Target: DUF1934 domain-containing protein from an Oscillospiraceae bacterium.

Target sequence: MSKKEAVISIKGTQFVDEQSDATELSVVGTLKKTDKGFVIEYDDYESVTGGKTVIALGDGALLMTRYGDITTEMYFKEGERSNSEYSTPYGNMTVGIYTVQLAYAEGENAVTVLLEYNIDFNSGFAARNILEISVNIKN

Starting minibinder sequence: NRDPEVEKILKGVKNEELKEKLRKYSFDEVIIILEKLLEEGLGLSKLERRIFRKEMKKFAKSIKN

None of these binders was made or tested; all structures and outcomes were computed predictions.

## Variant 1

Mutating serine 45 to alanine and glutamate 55 to leucine was predicted to be detrimental to binding, compared with the starting design, which served as the reference. Binder Ser45 had rested against target Gln14, and binder Glu55 against target Phe121. The variant could not be placed reliably, so its contacts were unknown, and both mutations were dropped.

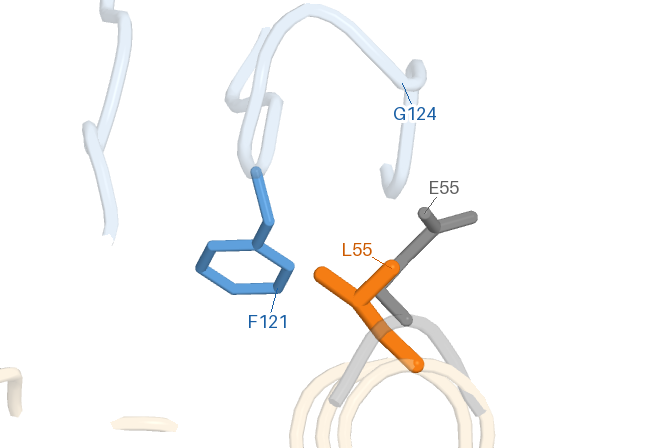
Glutamate 55 to leucine near target Phe121 and Gly124, with the old side chain gray, the new one orange and target residues blue. Throughout, dashed lines are the polar contacts of just the one model drawn; some don't hold up in repeat predictions, and the text doesn't count them.

## Variant 2

The mutations were glutamate 40 to lysine and phenylalanine 52 to leucine, and the computed verdict was destabilizing for binding. Binder Glu40 had touched target Val48, while binder Phe52 had lain against target Met93 and Phe121. No dependable pose emerged. Leucine may have covered that hydrophobic patch less fully, but the charge reversal could also have been responsible. Neither was kept.

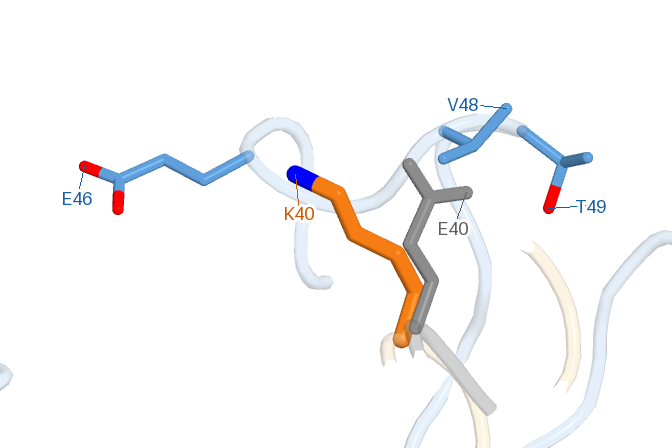
Glutamate 40 to lysine near target Glu46, Val48 and Thr49.

## Variant 3

With glycine 43 to arginine, arginine 50 to histidine, isoleucine 51 to proline and phenylalanine 52 to histidine, the predicted grip on the target was far looser. Binder Gly43 had grazed target Arg66. The other three, all in helix 4, had supplied a hydrogen bond to target Gln19 and packing against target Val16, Ala126, Met93 and Phe121. Proline lacks the backbone NH that a helix uses and may have distorted this stretch, though the uncertain pose left that unconfirmed. The reference stood.

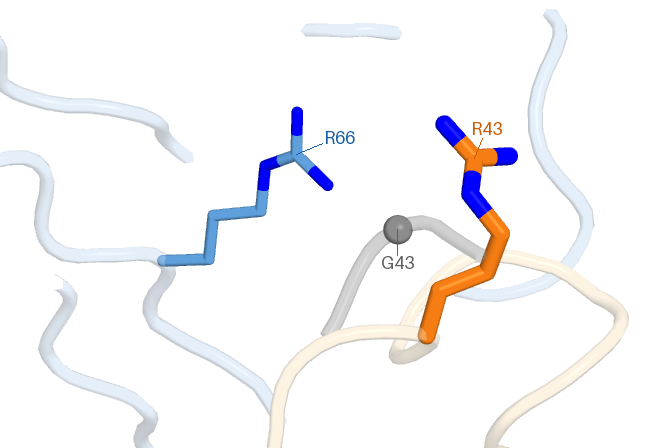
Glycine 43 to arginine beside target Arg66, with the variant laid onto the reference pose.

## Variant 4

The variant carrying leucine 37 to tyrosine, glycine 41 to glutamine, leucine 47 to isoleucine and phenylalanine 59 to threonine was a weaker predicted binder than the reference, and was discarded. Binder Leu37 had met target Asp69 and Ile70, and the binder backbone at Gly41 had hydrogen-bonded to target Thr72, so larger residues may have crowded that area. The other mutations altered side chains covering target Val16 and Tyr90, among others. Without a trustworthy pose, these effects could not be separated.

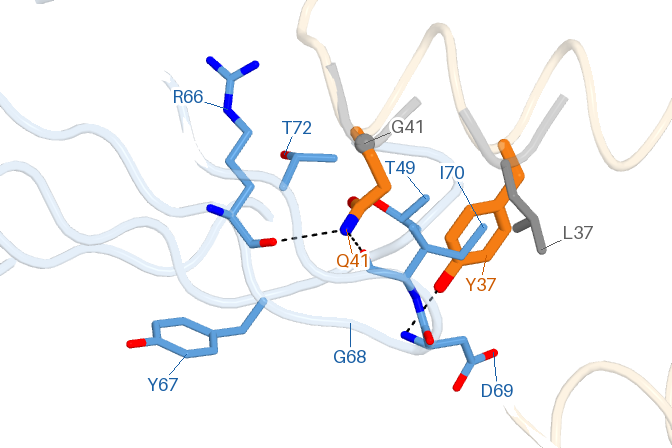
Glycine 41 to glutamine and leucine 37 to tyrosine near target Arg66, Asp69, Ile70 and Thr72.

## Variant 5

When valine 13 to tyrosine and glycine 41 to alanine were modeled, the complex was greatly stabilized, and this variant became the reference. Binder Val13, in a loop, had made no lasting contact; tyrosine reached target Ser87 and Thr88 and hydrogen-bonded to the Ser87 backbone. In helix 3, binder Ala41 kept the backbone hydrogen bond to target Thr72 and added packing against target Ile70. Alanine also favors a helix more than glycine does. Either mutation, or both, could have produced the gain.

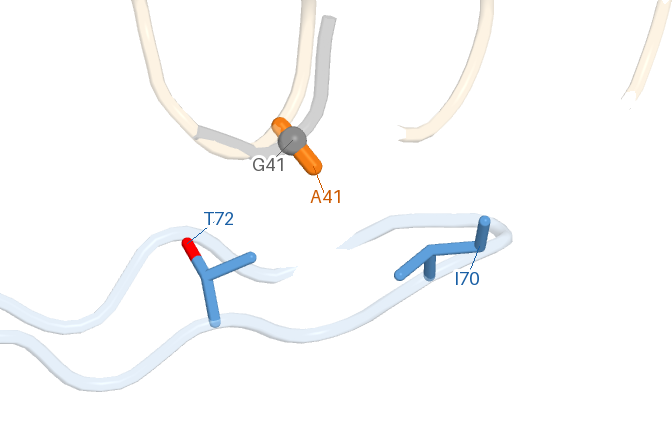
Glycine 41 to alanine beside target Ile70 and Thr72.

## Variant 6

With leucine 38 to lysine and phenylalanine 59 to tyrosine, predicted binding deteriorated sharply, and the reference was retained. Binder Leu38 had sat against target Ile70 and Tyr86, and binder Phe59 along target Tyr90 through Met93. The variant found no well-defined position. A charge on the first, hydrophobic site was a plausible cost, although the added hydroxyl may also have mattered.

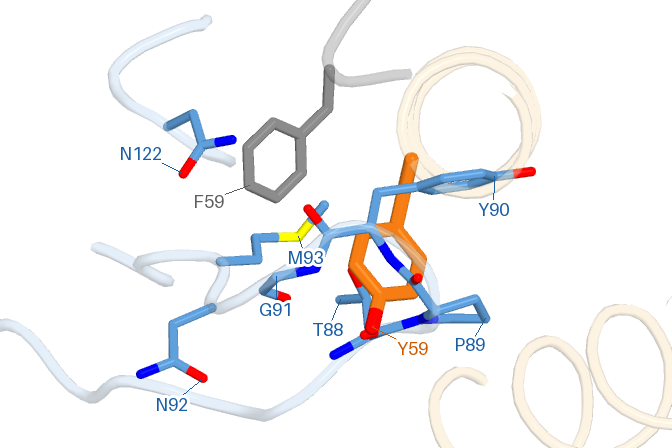
Phenylalanine 59 to tyrosine near target Tyr90, Gly91, Asn92 and Met93, with the variant laid onto the reference pose.

## Variant 7

For binding to the target, alanine 41 to lysine was predicted to be strongly detrimental. Binder Ala41 had fitted against target Ile70 with its backbone bonded to target Thr72. The new contacts could not be determined, but this mutation alone accounted for the loss. The helix probably approached too closely to accommodate a long, charged side chain, consistent with the glutamine in variant 4. Alanine stayed.

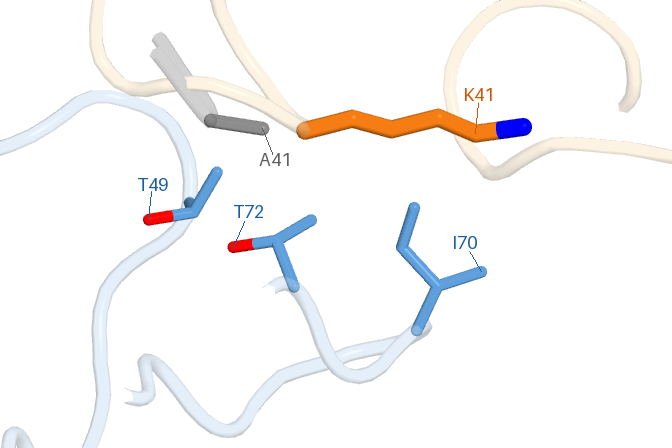
Alanine 41 to lysine near target Thr49, Ile70 and Thr72.

## Variant 8

For tyrosine 13 to phenylalanine with leucine 38 to glutamate, the computed verdict was severely destabilizing. Binder Phe13 still touched target Ser87 and Thr88 but, lacking the hydroxyl, lost the hydrogen bond. Binder Glu38 kept target Ile70 and exchanged target Tyr86 for Thr88. The missing bond and the cost of stripping water from a carboxylate were both likely contributors. Neither mutation went forward.

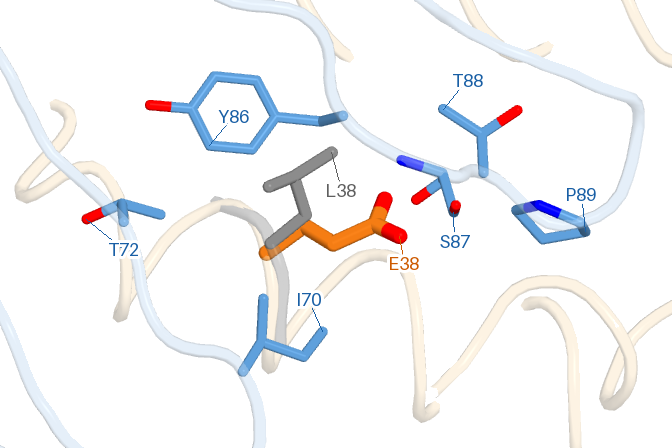
Leucine 38 to glutamate near target Ile70, Tyr86 and Thr88.

## Variant 9

The phenylalanine 59 to isoleucine variant had a tighter predicted grip on the target and became the reference. The ring, on binder helix 4, had spanned target Tyr90, Gly91, Asn92 and Met93, whereas isoleucine touched only Tyr90, so the contacts did not explain the gain. A compact, fully nonpolar side chain may have sat more comfortably beside this target loop. The more polar threonine and tyrosine had appeared in weaker predicted binders, though never alone.

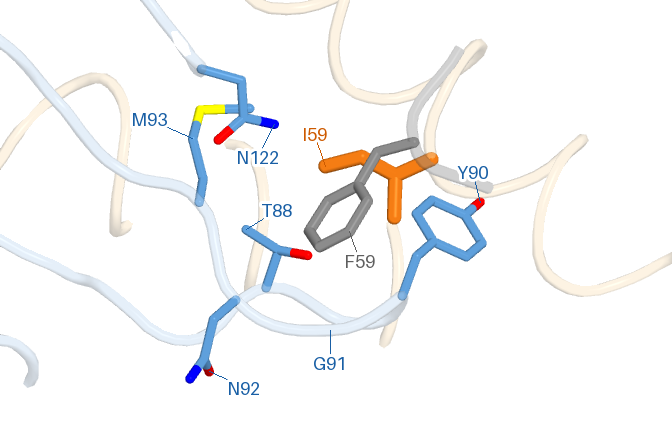
Phenylalanine 59 to isoleucine beside target Tyr90, Gly91, Asn92 and Met93.

## Variant 10

Set against the reference, the arginine 49 to lysine variant was predicted to be a roughly equivalent binder. Neither side chain at this helix 4 position engaged the target consistently, and the positive charge was conserved, which probably explained the indifference. Arginine was retained.

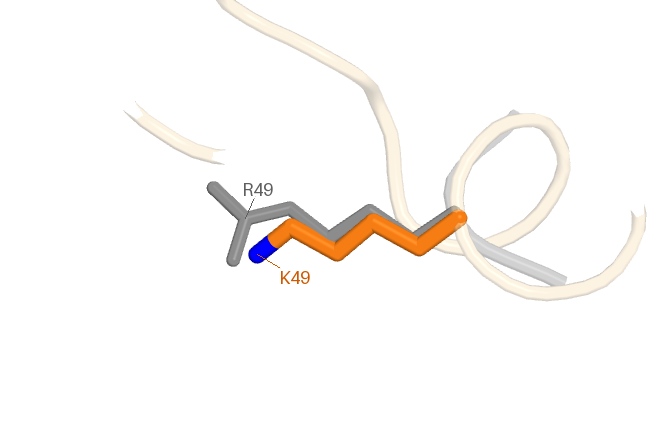
Arginine 49 to lysine, with no target residue close enough to draw.

## Variant 11

When leucine 38 to isoleucine and leucine 47 to valine were modeled, the stability of the complex was essentially unaffected. Binder Ile38 preserved the packing against target Ile70 and Tyr86. Binder Val47 kept target Val16 but no longer reached Gln19, Ser20 or Asp21. Among other shifts, binder Glu35 gained a hydrogen bond to target Tyr90 while binder Arg50 lost its bond to target Gln19. Gains and losses may have canceled, and the reference was unchanged.

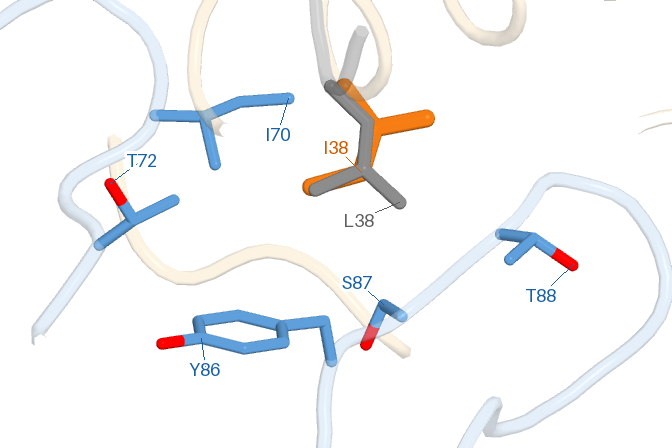
Leucine 38 to isoleucine near target Ile70, Thr72 and Tyr86.

## Variant 12

With tyrosine 13 to valine, leucine 47 to glutamate, isoleucine 51 to glutamate and isoleucine 63 to leucine, predicted binding fell far below the reference. Binder Val13 gave up target Ser87 and Thr88, while binder Leu63 still met target Tyr90. The glutamates lay against nonpolar target residues, the first on Val16 and the second on Phe121 and Ala126. Those mismatches, perhaps with repulsion from target Asp21, may have compounded the loss of the tyrosine. The set was rejected.

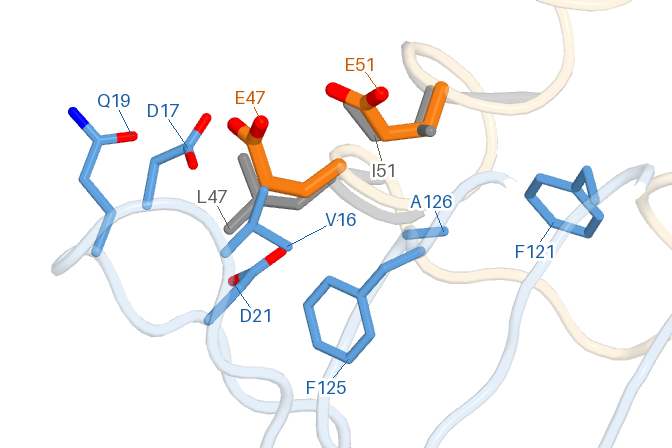
Isoleucine 51 to glutamate and leucine 47 to glutamate near target Val16, Asp21, Phe121 and Ala126.

## Variant 13

Together, leucine 18 to lysine, glutamate 40 to methionine, serine 45 to arginine and alanine 60 to glutamate were predicted to be highly detrimental to binding. In that order, the original residues had touched target Asp69, Ser47 with Val48, Gln14 and Tyr90. Replacing two small contact residues with large charged ones may have disrupted the fit, but the placement was too uncertain to tell. None was carried forward.

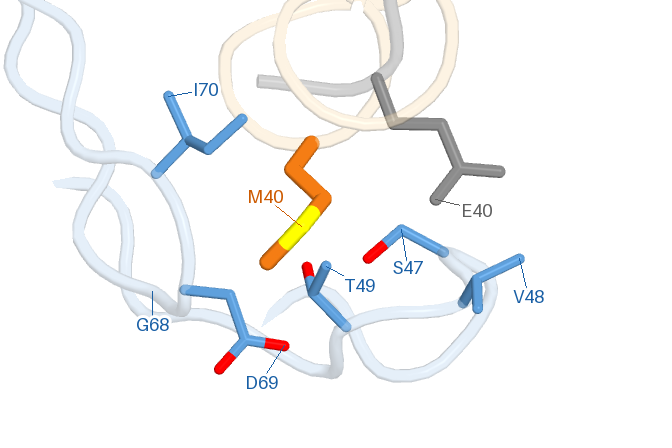
Glutamate 40 to methionine near target Ser47, Val48 and Thr49, with the variant laid onto the reference pose.

## Variant 14

The mutations were serine 45 to asparagine and phenylalanine 52 to tryptophan, and the predicted effect on binding was destabilizing. Binder Asn45 added a hydrogen bond to target Gln14, and binder Trp52 reached target Thr88 as well as Met93 and Phe121. However, among other rearrangements, binder Tyr13 lost target Thr88 and binder Leu38 shifted from target Tyr86 to Thr88. The larger ring may have gained its contact at its neighbors' expense. The reference stood.

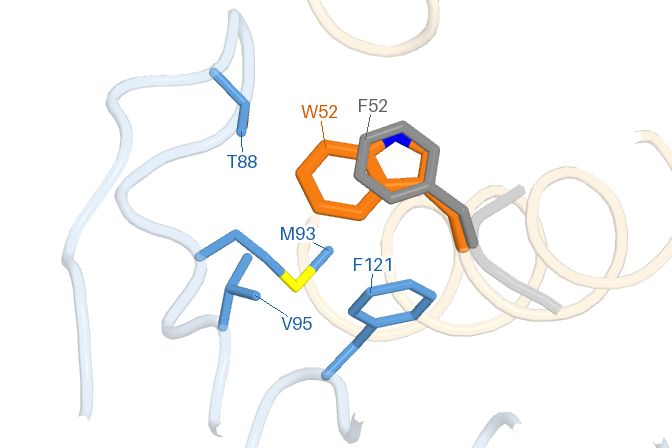
Phenylalanine 52 to tryptophan among target Thr88, Met93, Val95 and Phe121.

## Variant 15

With glutamate 17 to lysine, phenylalanine 27 to alanine, glutamate 35 to isoleucine and methionine 56 to isoleucine, the modeled grip was tighter, and all four entered the reference. Binder Ile35 met target Pro89, where glutamate had made no lasting contact, and binder Ile56 preserved the packing against target Thr88, Tyr90 and Met93. Binder positions 17 and 27 stayed off the interface. Elsewhere, binder Leu42 gained a backbone hydrogen bond to target Arg66, and binder Ile51 lost target Val16 and Ala126. The added nonpolar cover on the proline was a plausible benefit, but no mutation was isolated.

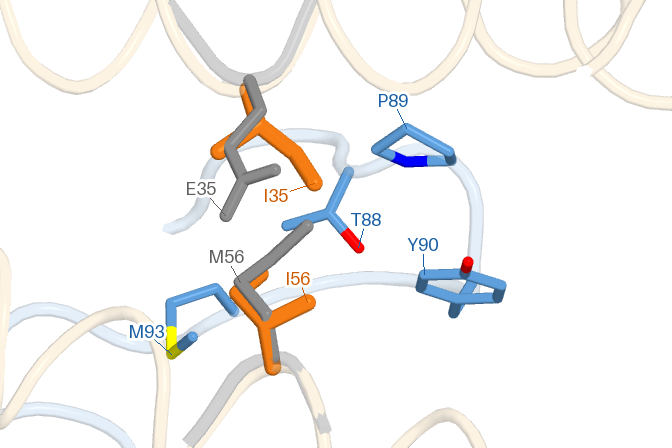
Methionine 56 to isoleucine and glutamate 35 to isoleucine near target Thr88, Pro89, Tyr90 and Met93.

## Variant 16

After tyrosine 13 to serine, leucine 47 to glutamate, phenylalanine 52 to leucine and isoleucine 56 to phenylalanine, computed binding deteriorated greatly, and the variant was dropped. Its pose was unresolved. Serine was probably too short to replace tyrosine at target Ser87, and glutamate may have been unwelcome near target Val16 and Asp21. The other two mutations reshaped side chains that had shared target Met93.

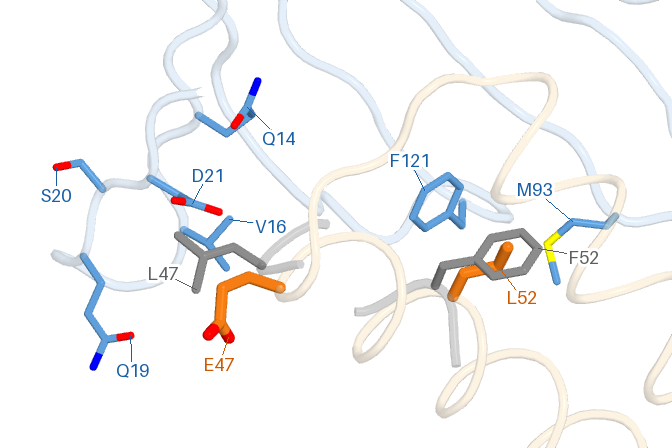
Leucine 47 to glutamate and phenylalanine 52 to leucine near target Val16, Asp21, Met93 and Phe121.

## Variant 17

Lysine 21 to arginine with leucine 38 to alanine was detrimental to predicted binding and was not kept. Binder Arg21, in helix 2, maintained the salt bridge to target Asp69. Binder Ala38 only brushed target Ile70 and no longer reached Tyr86. Binder Glu48 and Ile56 also lost target Gln14 and Met93, respectively. An underfilled hydrophobic site seemed the likelier cause, though the mutations were not tried separately.

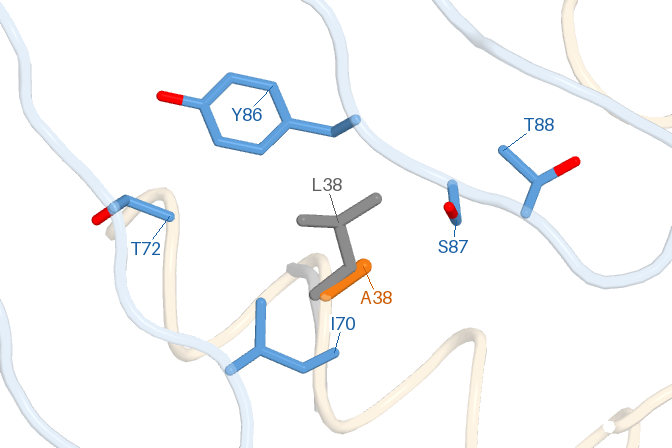
Leucine 38 to alanine near target Ile70, Thr72 and Tyr86.

## Variant 18

For leucine 18 to asparagine, glutamate 48 to histidine, phenylalanine 52 to tryptophan and glutamate 55 to methionine, the computed verdict was strongly destabilizing. Binder Leu18 had touched target Asp69, binder Glu48 had hydrogen-bonded to target Asn129, and binder Phe52 and Glu55 had covered target Met93 and Phe121. No reliable arrangement was found, so a broken bond or crowding by tryptophan remained conjecture. The reference was retained.

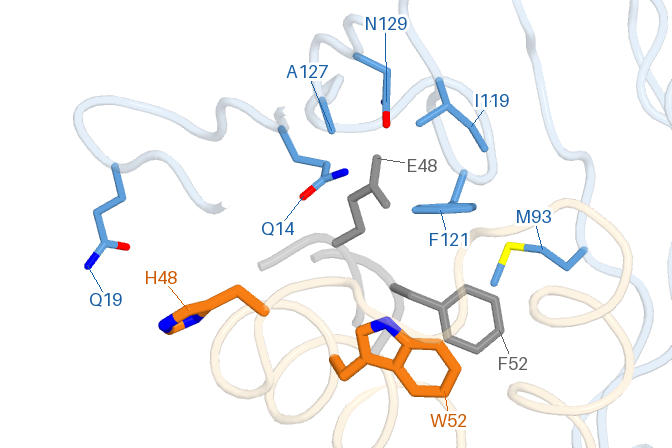
Glutamate 48 to histidine and phenylalanine 52 to tryptophan near target Gln14, Met93, Phe121 and Asn129, with the variant laid onto the reference pose.

## The resulting design

The best design was variant 15, predicted to bind far better than the start. It carried valine 13 to tyrosine, glutamate 17 to lysine, phenylalanine 27 to alanine, glutamate 35 to isoleucine, glycine 41 to alanine, methionine 56 to isoleucine and phenylalanine 59 to isoleucine.

Final sequence: NRDPEVEKILKGYKNEKLKEKLRKYSADEVIIILIKLLEEALGLSKLERRIFRKEIKKIAKSIKN

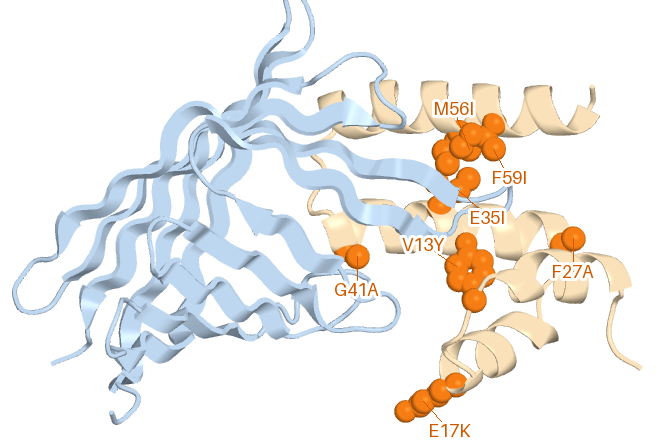
The whole final complex, with the target pale blue, the binder pale orange and side chains that differ from the start as orange spheres.

## What the predictions favored

The predictions favored closely fitted nonpolar side chains around target Ile70 and the stretch from Tyr86 to Met93. On the binder, that meant a small alanine at 41, leucine or isoleucine at 38, phenylalanine at 52, and isoleucines at 35, 56 and 59. Single mutations supported only the choices at 41 and 59; the rest were inferred from combinations.

Polar anchors surrounded this packing. Binder Tyr13 offered both a ring and a hydrogen bond to target Ser87. The binder backbone at 41 and 42 bonded to target Thr72 and Arg66, while binder Lys21, Glu48 and Arg50 paired with target Asp69, Asn129 and Gln19, respectively.

The predictions argued most directly against lysine at binder position 41. Less certainly, they disfavored charge or a very short side chain at 38, glutamate at 47 or 51, proline within helix 4, and replacement of binder Tyr13 or Phe52. Extra bulk was no dependable route to better predicted binding: both variants with tryptophan at 52 lost ground, while the smaller isoleucine improved on phenylalanine at 59.